The target is a DUF4279 domain-containing protein from Bacillales.

Target sequence: MYKKTSIEVYIDFIKHEPDWDFPLSTVTDKLGIFPTDTEKNGEWANPRRQYSFTSWKYSTGVIETCDFEMVIEKIVDTFKDKVDIINELKRELGIEAAIRAVTHVVDGMSPAYVLPVEVMKFAVSIDAFIDIDEYVYGFVEEDINDE

Starting minibinder sequence: MRFRRHRYVIEEDEDGNLVIPEPYDDYEYNRILKVLALLLGISVDELLERYDVEFDEENGLMILRPRRR

The predicted pose of the binder on its target:
Amino acid sequence: MYKKTSIEVYIDFIKHEPDWDFPLSTVTDKLGIFPTDTEKNGEWANPRRQYSFTSWKYSTGVIETCDFEMVIEKIVDTFKDKVDIINELKRELGIEAAIRAVTHVVDGMSPAYVLPVEVMKFAVSIDAFIDIDEYVYGFVEEDINDE
Amino acid sequence: MRFRRHRYVIEEDEDGNLVIPEPYDDYEYNRILKVLALLLGISVDELLERYDVEFDEENGLMILRPRRR
Repeated sequence: MYKKTSIEVYIDFIKHEPDWDFPLSTVTDKLGIFPTDTEKNGEWANPRRQYSFTSWKYSTGVIETCDFEMVIEKIVDTFKDKVDIINELKRELGIEAAIRAVTHVVDGMSPAYVLPVEVMKFAVSIDAFIDIDEYVYGFVEEDINDE
Repeated sequence: MRFRRHRYVIEEDEDGNLVIPEPYDDYEYNRILKVLALLLGISVDELLERYDVEFDEENGLMILRPRRR
């Protein structure tokens, strides 16, 4: 359980149609960067569910901080020299790029979501959307009431 | 174009059920399971051993009910 607000940011290469699938090793080999996590269409997530998508992810991991700019800049710094390779992969494999953030809010301490200009320029350069998901563990009412 | 909720309030009711907005797709469902497991300090496999997952489509909710017996 998180004791303080934390942030994870990752770059995500994913495919929806037409095949829902792509060769994960091709991404790794061309980028020269190992993913931190992958899902593969048709593989079992658990005994009852197969993934219906393929995804190649590189994550900062979960960092205890409210400094959203610092965390998202780590992803940009890692991939800023890979723009041409990423765009080649997108054309060859038909994949989409996204920069995704997952925030875990504790004690009402939401991060300020500021996107530095250099982050926005990088995202545009690879035609990636930025997707921020905020999770508040459901004691916002209890936190208020517990005073 | 898609509309998604990007703020997820995770609530626990008096019976210990975890209640969260219903995921839009399998990708989001997968992420939510990882988030819930991390919140509880367990693996996703252990989460699914301890909880039954239900969907309340009328109210747009995903509900994790503790398995007890």

All structures and binding changes here come from a computational model that judges predicted interfaces, and none is measured.

Would you expect H6R together with L39V to loosen this binder's hold on the target? Yes, the predicted hold loosens. In the starting design, binder H6 hydrogen-bonds to target D131 and D133, while binder L39 rests against target Y137. The variant cannot be placed reliably, so its contacts are unknown. Arginine may fit the acidic pair poorly, or valine may be too short, but neither replacement can be blamed alone. The start remains the incumbent, meaning the best design so far.

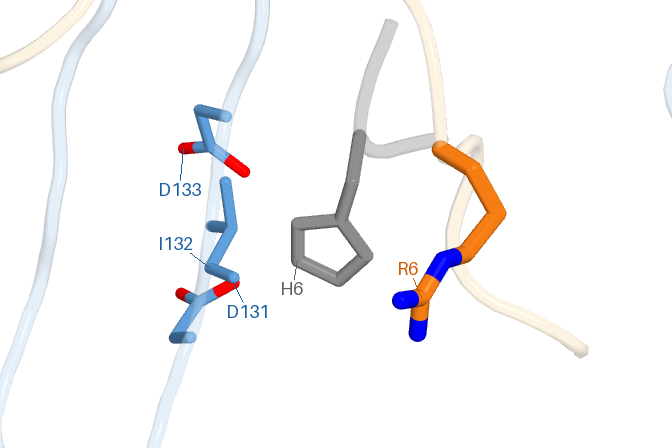
Binder H6R beside target D131, I132 and D133, with the old side chain gray, the new one orange and target residues blue. The close-ups each come from a single predicted structure, whose polar contacts are dashed; the text counts only contacts that most of the models share.

Does I10Y make the binder stick better to the target? No, predicted binding is far worse. I10 lies in the binder's first strand, touching target Y135 and Y137 while its backbone hydrogen-bonds to target V136 and G138. No dependable arrangement emerges with tyrosine. Its large ring plausibly crowds the target's own rings and disturbs the strand pairing. I10 stays.

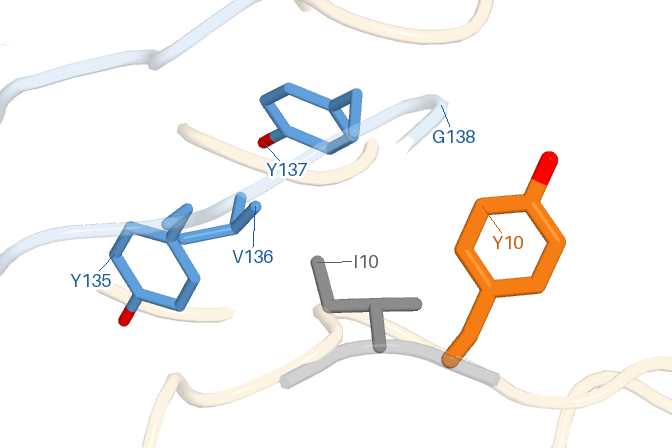
Binder I10Y beside target Y135, V136, Y137 and G138.

Which direction does affinity move with L38F? Nowhere much; the computed affinity stays about level. In the binder's first helix, leucine touches target Y2, whereas phenylalanine lies against target V62 and H104. Elsewhere, binder R31 gains packing with target Y135, while binder D26 and Y27 lose some of theirs. This looks like an even trade, and the incumbent stands.

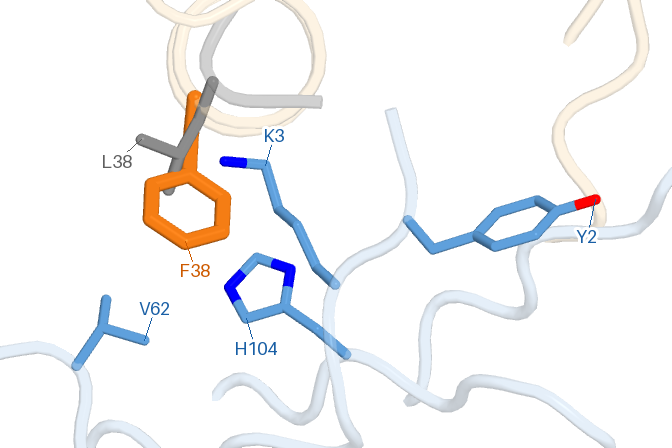
Binder L38F among target Y2, K3, V62 and H104.

Is V35E harmful or helpful? Harmful, according to the prediction. V35, in the binder's first helix, sits against the rings of target H104 and Y135. The model leaves the variant's position uncertain, but a likely cost is burying a charge that would rather be in water where a small nonpolar side chain fitted. V35 is kept.

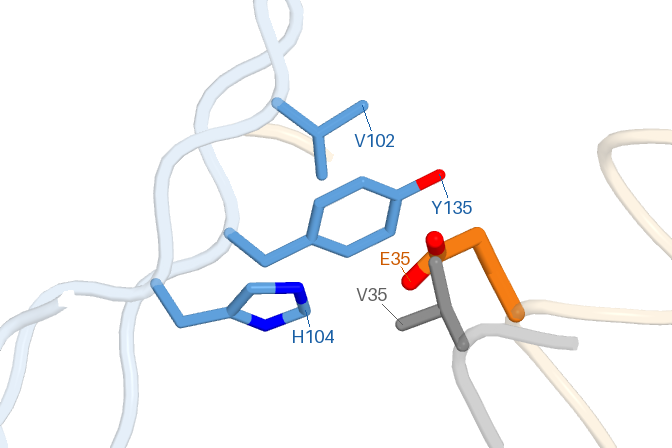
Binder V35E near target V102, H104 and Y135.

Is binding enhanced by the variant with I10L and D26P? No, it is predicted to diminish, and the new contacts are unresolved. Leucine keeps binder position 10 nonpolar but changes its branching. D26, in the binder's first helix, forms a salt bridge with target R49 and hydrogen bonds with target S52, which proline's side chain cannot supply. Either replacement could be responsible, and neither is carried forward.

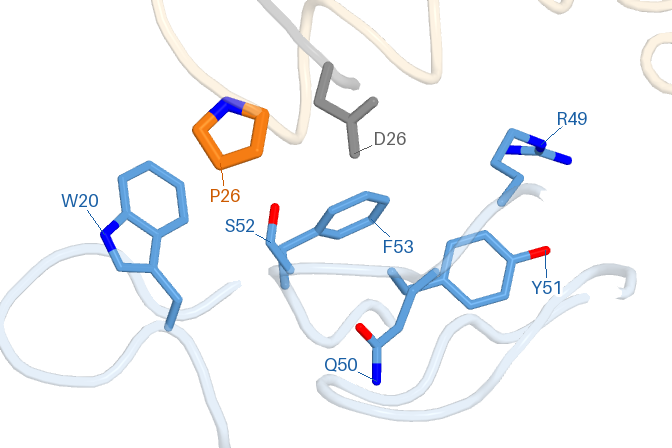
Binder D26P beside target R49, Y51, S52 and F53.

Would you expect D26Q with Y27W to loosen the binder's hold? Yes, the modelled hold loosens greatly, with no trustworthy placement. Glutamine removes the charge that binder D26 offers target R49. Binder Y27 hydrogen-bonds to target Y10, D12 and R100 and nestles against target I14, F53 and K57. Tryptophan, bulkier and lacking the hydroxyl, may not suit that site, though the two effects cannot be separated. Both replacements are dropped.

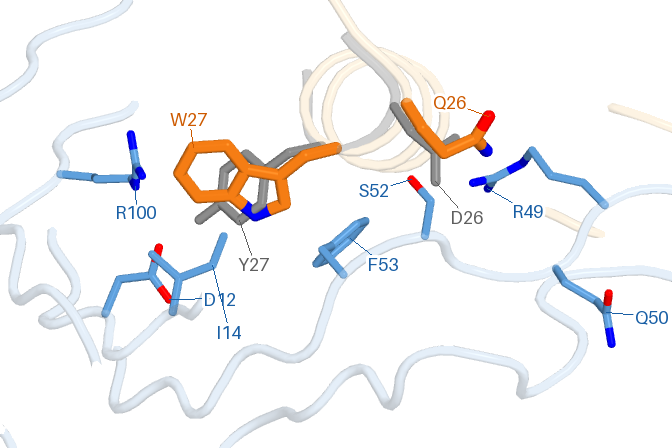
Binder Y27W and D26Q, overlaid on the earlier design's pose, near target D12, I14, R49, S52, F53 and R100.

Does N30R make the binder stick better? No, it makes predicted binding worse. From the binder's first helix, N30 hydrogen-bonds to target E39 and R49 and touches target Y51 and F53. How the variant would dock is unclear. A short neutral amide can serve an acid and a base at once, whereas arginine may be too long and may repel target R49. N30 stays.

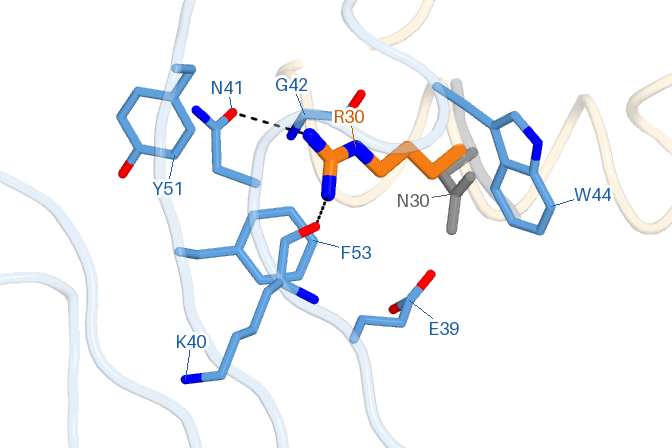
Binder N30R near target E39, W44, Y51 and F53.

Which way does affinity move with H6A and N30D? Downward, in the prediction, and the complex is too uncertain to inspect. Alanine cannot make the side-chain hydrogen bonds from binder H6 to target D131 and D133. Aspartate keeps the size of binder N30 but loses its hydrogen-bond donor and would bring a negative charge near target E39. Either could hurt, and the incumbent is unchanged.

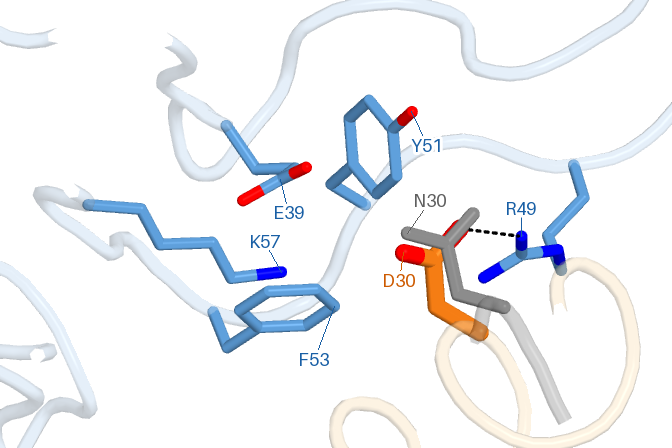
Binder N30D near target E39, R49, Y51, F53 and K57.

Is the pairing of H6Y and R7M harmful or helpful? Harmful, the model suggests, without settling on a bound arrangement. Tyrosine puts a larger ring in the binder loop facing target D131 and D133. R7, in the binder's first strand, forms a salt bridge with target E134 and leans on target V136; methionine might preserve the packing but not the charge pair. The share of each replacement is unknown, and neither is kept.

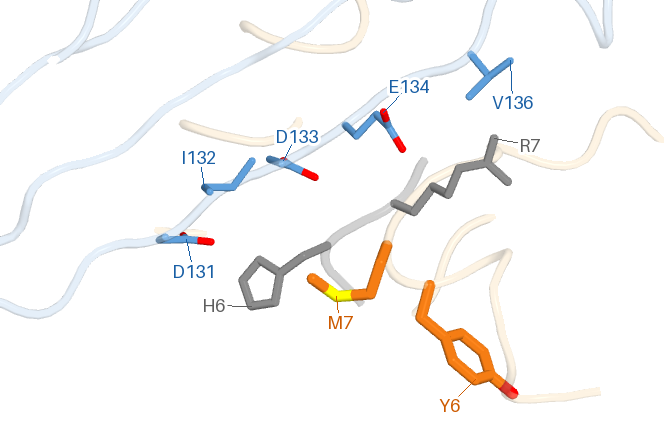
Binder R7M and H6Y beside target D131, D133, E134 and V136.

Is binding enhanced by the variant with I32M and L38F? Yes, predicted binding is enhanced. In the binder's first helix, M32 touches target Y135 as isoleucine did, and position 38 again exchanges target Y2 for V62 and H104. L38F alone was about neutral, so I32M appears to matter, by itself or in partnership with it. The contacts do not show why, and some are even lost, including the hydrogen bond from binder R31 to target Y135. This variant becomes the incumbent, with both replacements.

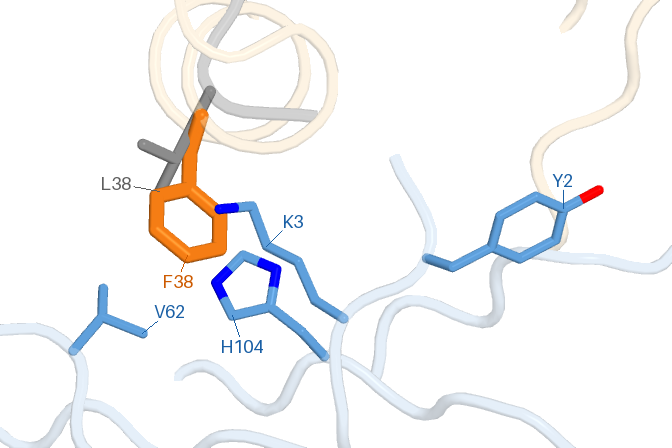
Binder L38F with target Y2, K3, V62 and H104.

Would you expect L39M to loosen the binder's hold? No, it tightens the predicted hold. Both side chains reach from the binder's first helix to target Y137, and binder I10 regains a contact with that ring that the previous step had lost. Flexible, unbranched methionine may let the neighboring nonpolar groups settle together more closely. L39M joins the incumbent.

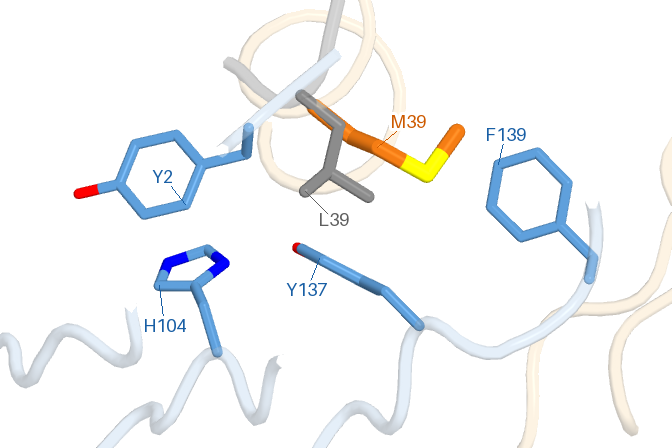
Binder L39M near target Y2, H104, Y137 and F139.

Does E49D make the binder stick better? No, computed binding stays roughly where it was. Position 49, in the binder's second helix, has no lasting contact with the target as either residue. Shortening the side chain while keeping its charge presumably changes little that the target encounters. The replacement is not adopted.

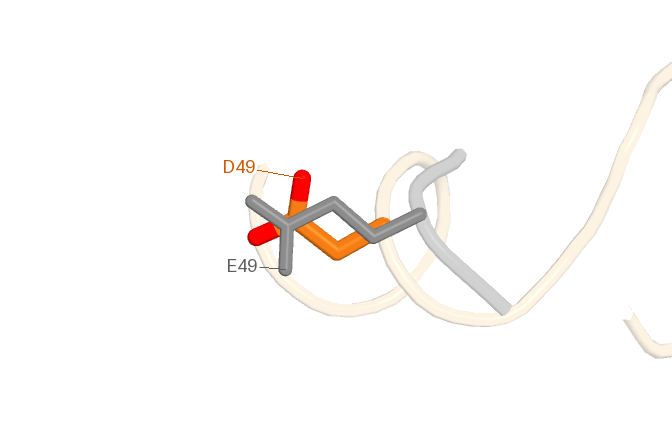
Binder E49D, with no target residue close enough to be drawn.

Which direction does affinity move with M39E? Sharply downward, by the model's estimate. Like methionine, glutamate touches target Y137, and it adds packing and a hydrogen bond with target H104. However, binder H6 loses its hydrogen bonds to target D131 and D133. That loss, together with the cost of placing a charge among aromatic rings, probably outweighs the new bond. M39 stays.

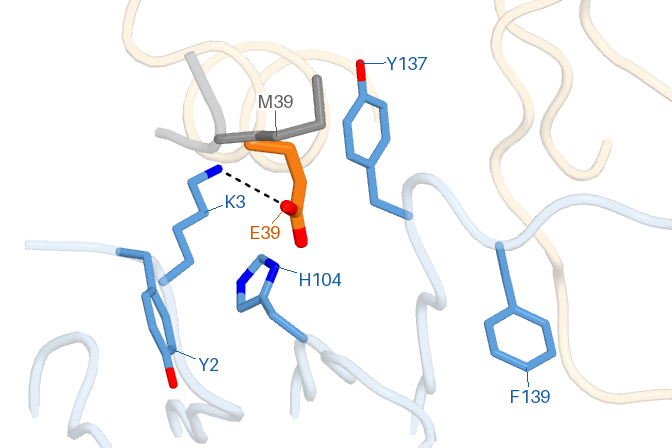
Binder M39E near target Y2, K3, H104, Y137 and F139.

Is E12Q harmful or helpful? Helpful, the prediction says. E12, in the binder's first strand, only grazes target F139 and V140, whereas glutamine settles against F139. Binder I10 recovers its backbone hydrogen bond to target G138, though it loses touch with target Y137, and binder R31 again hydrogen-bonds to target Y135. Removing the charge may help this end of the strand lie along a nonpolar surface. E12Q enters the incumbent.

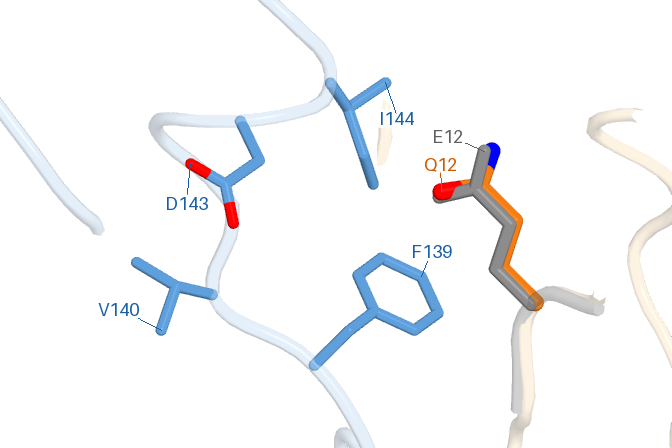
Binder E12Q beside target F139, V140, D143 and I144.

Is binding enhanced by the R7D variant? No, it is predicted to be greatly diminished. Binder R7 pairs with target E134 and lies along target V136. No reliable complex is obtained with aspartate, but reversing the charge would be expected to turn attraction into repulsion, and the shorter side chain offers less packing. R7 is retained.

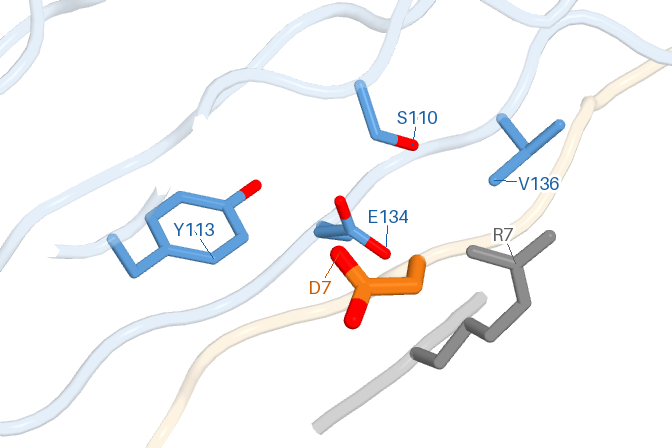
Binder R7D, overlaid on the earlier design's pose, near target S110, Y113, E134 and V136.

Would you expect L40M to loosen the binder's hold? Yes, the computed hold loosens. Neither residue at this position in the binder's first helix keeps steady contact with the target, so the effect is probably indirect. Binder I20 loses its packing with target Y135 and binder R31 its hydrogen bond to that residue, although binder I10 regains target Y137. Leucine may help support the binding face, and it stays.

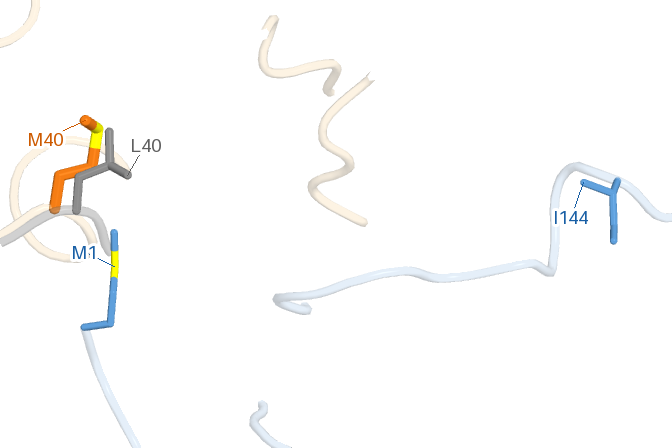
Binder L40M with target M1 and I144.

Does H6Y combined with F38Y make the binder stick better? No, predicted binding is much worse. Binder Y38 keeps phenylalanine's contacts and adds packing with target K3 and a hydrogen bond to target S6. Binder Y6, however, loses all of histidine's bonds to target D131 through E134. The binder shifts, breaking the salt bridge from its R4 to target D131 and the backbone bond from its I10 to target G138. These losses cast suspicion on H6Y, although no variant tests it alone. Neither replacement is kept.

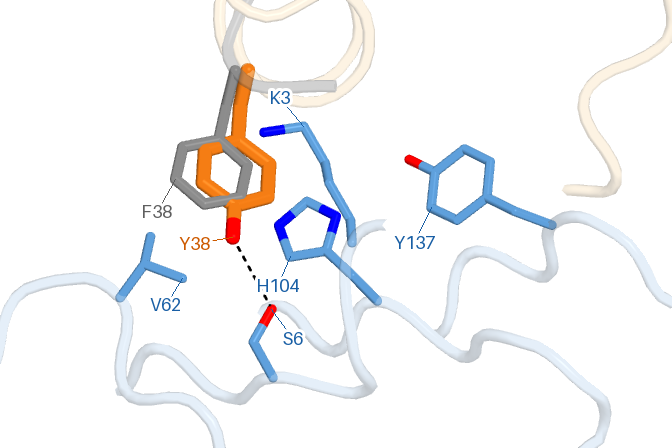
Binder F38Y among target K3, S6, V62, H104 and Y137.

The best design overall carries E12Q, I32M, L38F and L39M. Its interface is modelled with confidence, and it is predicted to bind far better than the start.

Final sequence: MRFRRHRYVIEQDEDGNLVIPEPYDDYEYNRMLKVLAFMLGISVDELLERYDVEFDEENGLMILRPRRR

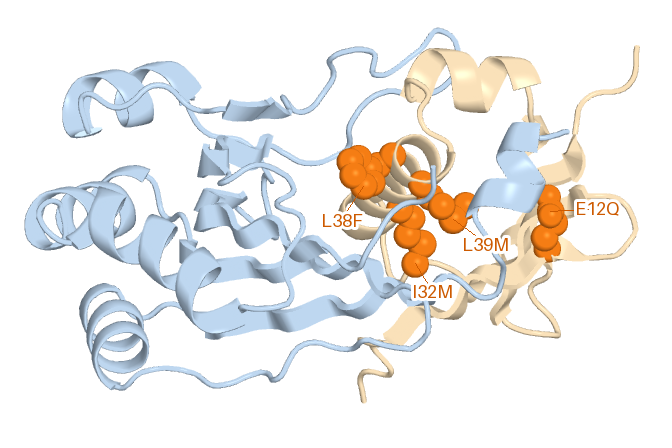
The whole final complex, with the target pale blue, the binder pale orange and the side chains that differ from the start as orange spheres.

Against this target, the predictions favor a binder that pairs its backbone with target E134, V136 and G138. Along that stretch of the binder, they favor histidine at 6 facing target D131 and D133, a positive side chain at 7 for target E134, isoleucine rather than a bulky ring at 10, and neutral glutamine at 12 against target F139.

On the binder's first helix, the favored design has a polar section and a nonpolar one. Binder D26 meets target R49 and S52, binder Y27 bonds to target Y10, D12 and R100, and the small amide of binder N30 links target E39 and R49. The evidence for positions 6, 26 and 27 comes only from paired replacements. Farther along, binder M32, V35, F38 and M39 cover target Y135, H104, V62 and Y137, with binder L40 apparently helping indirectly.

The predictions argue against acids at binder positions 7, 35 and 39, against a long positive side chain at 30, and against gaining a local hydrogen bond at the expense of the network around binder H6.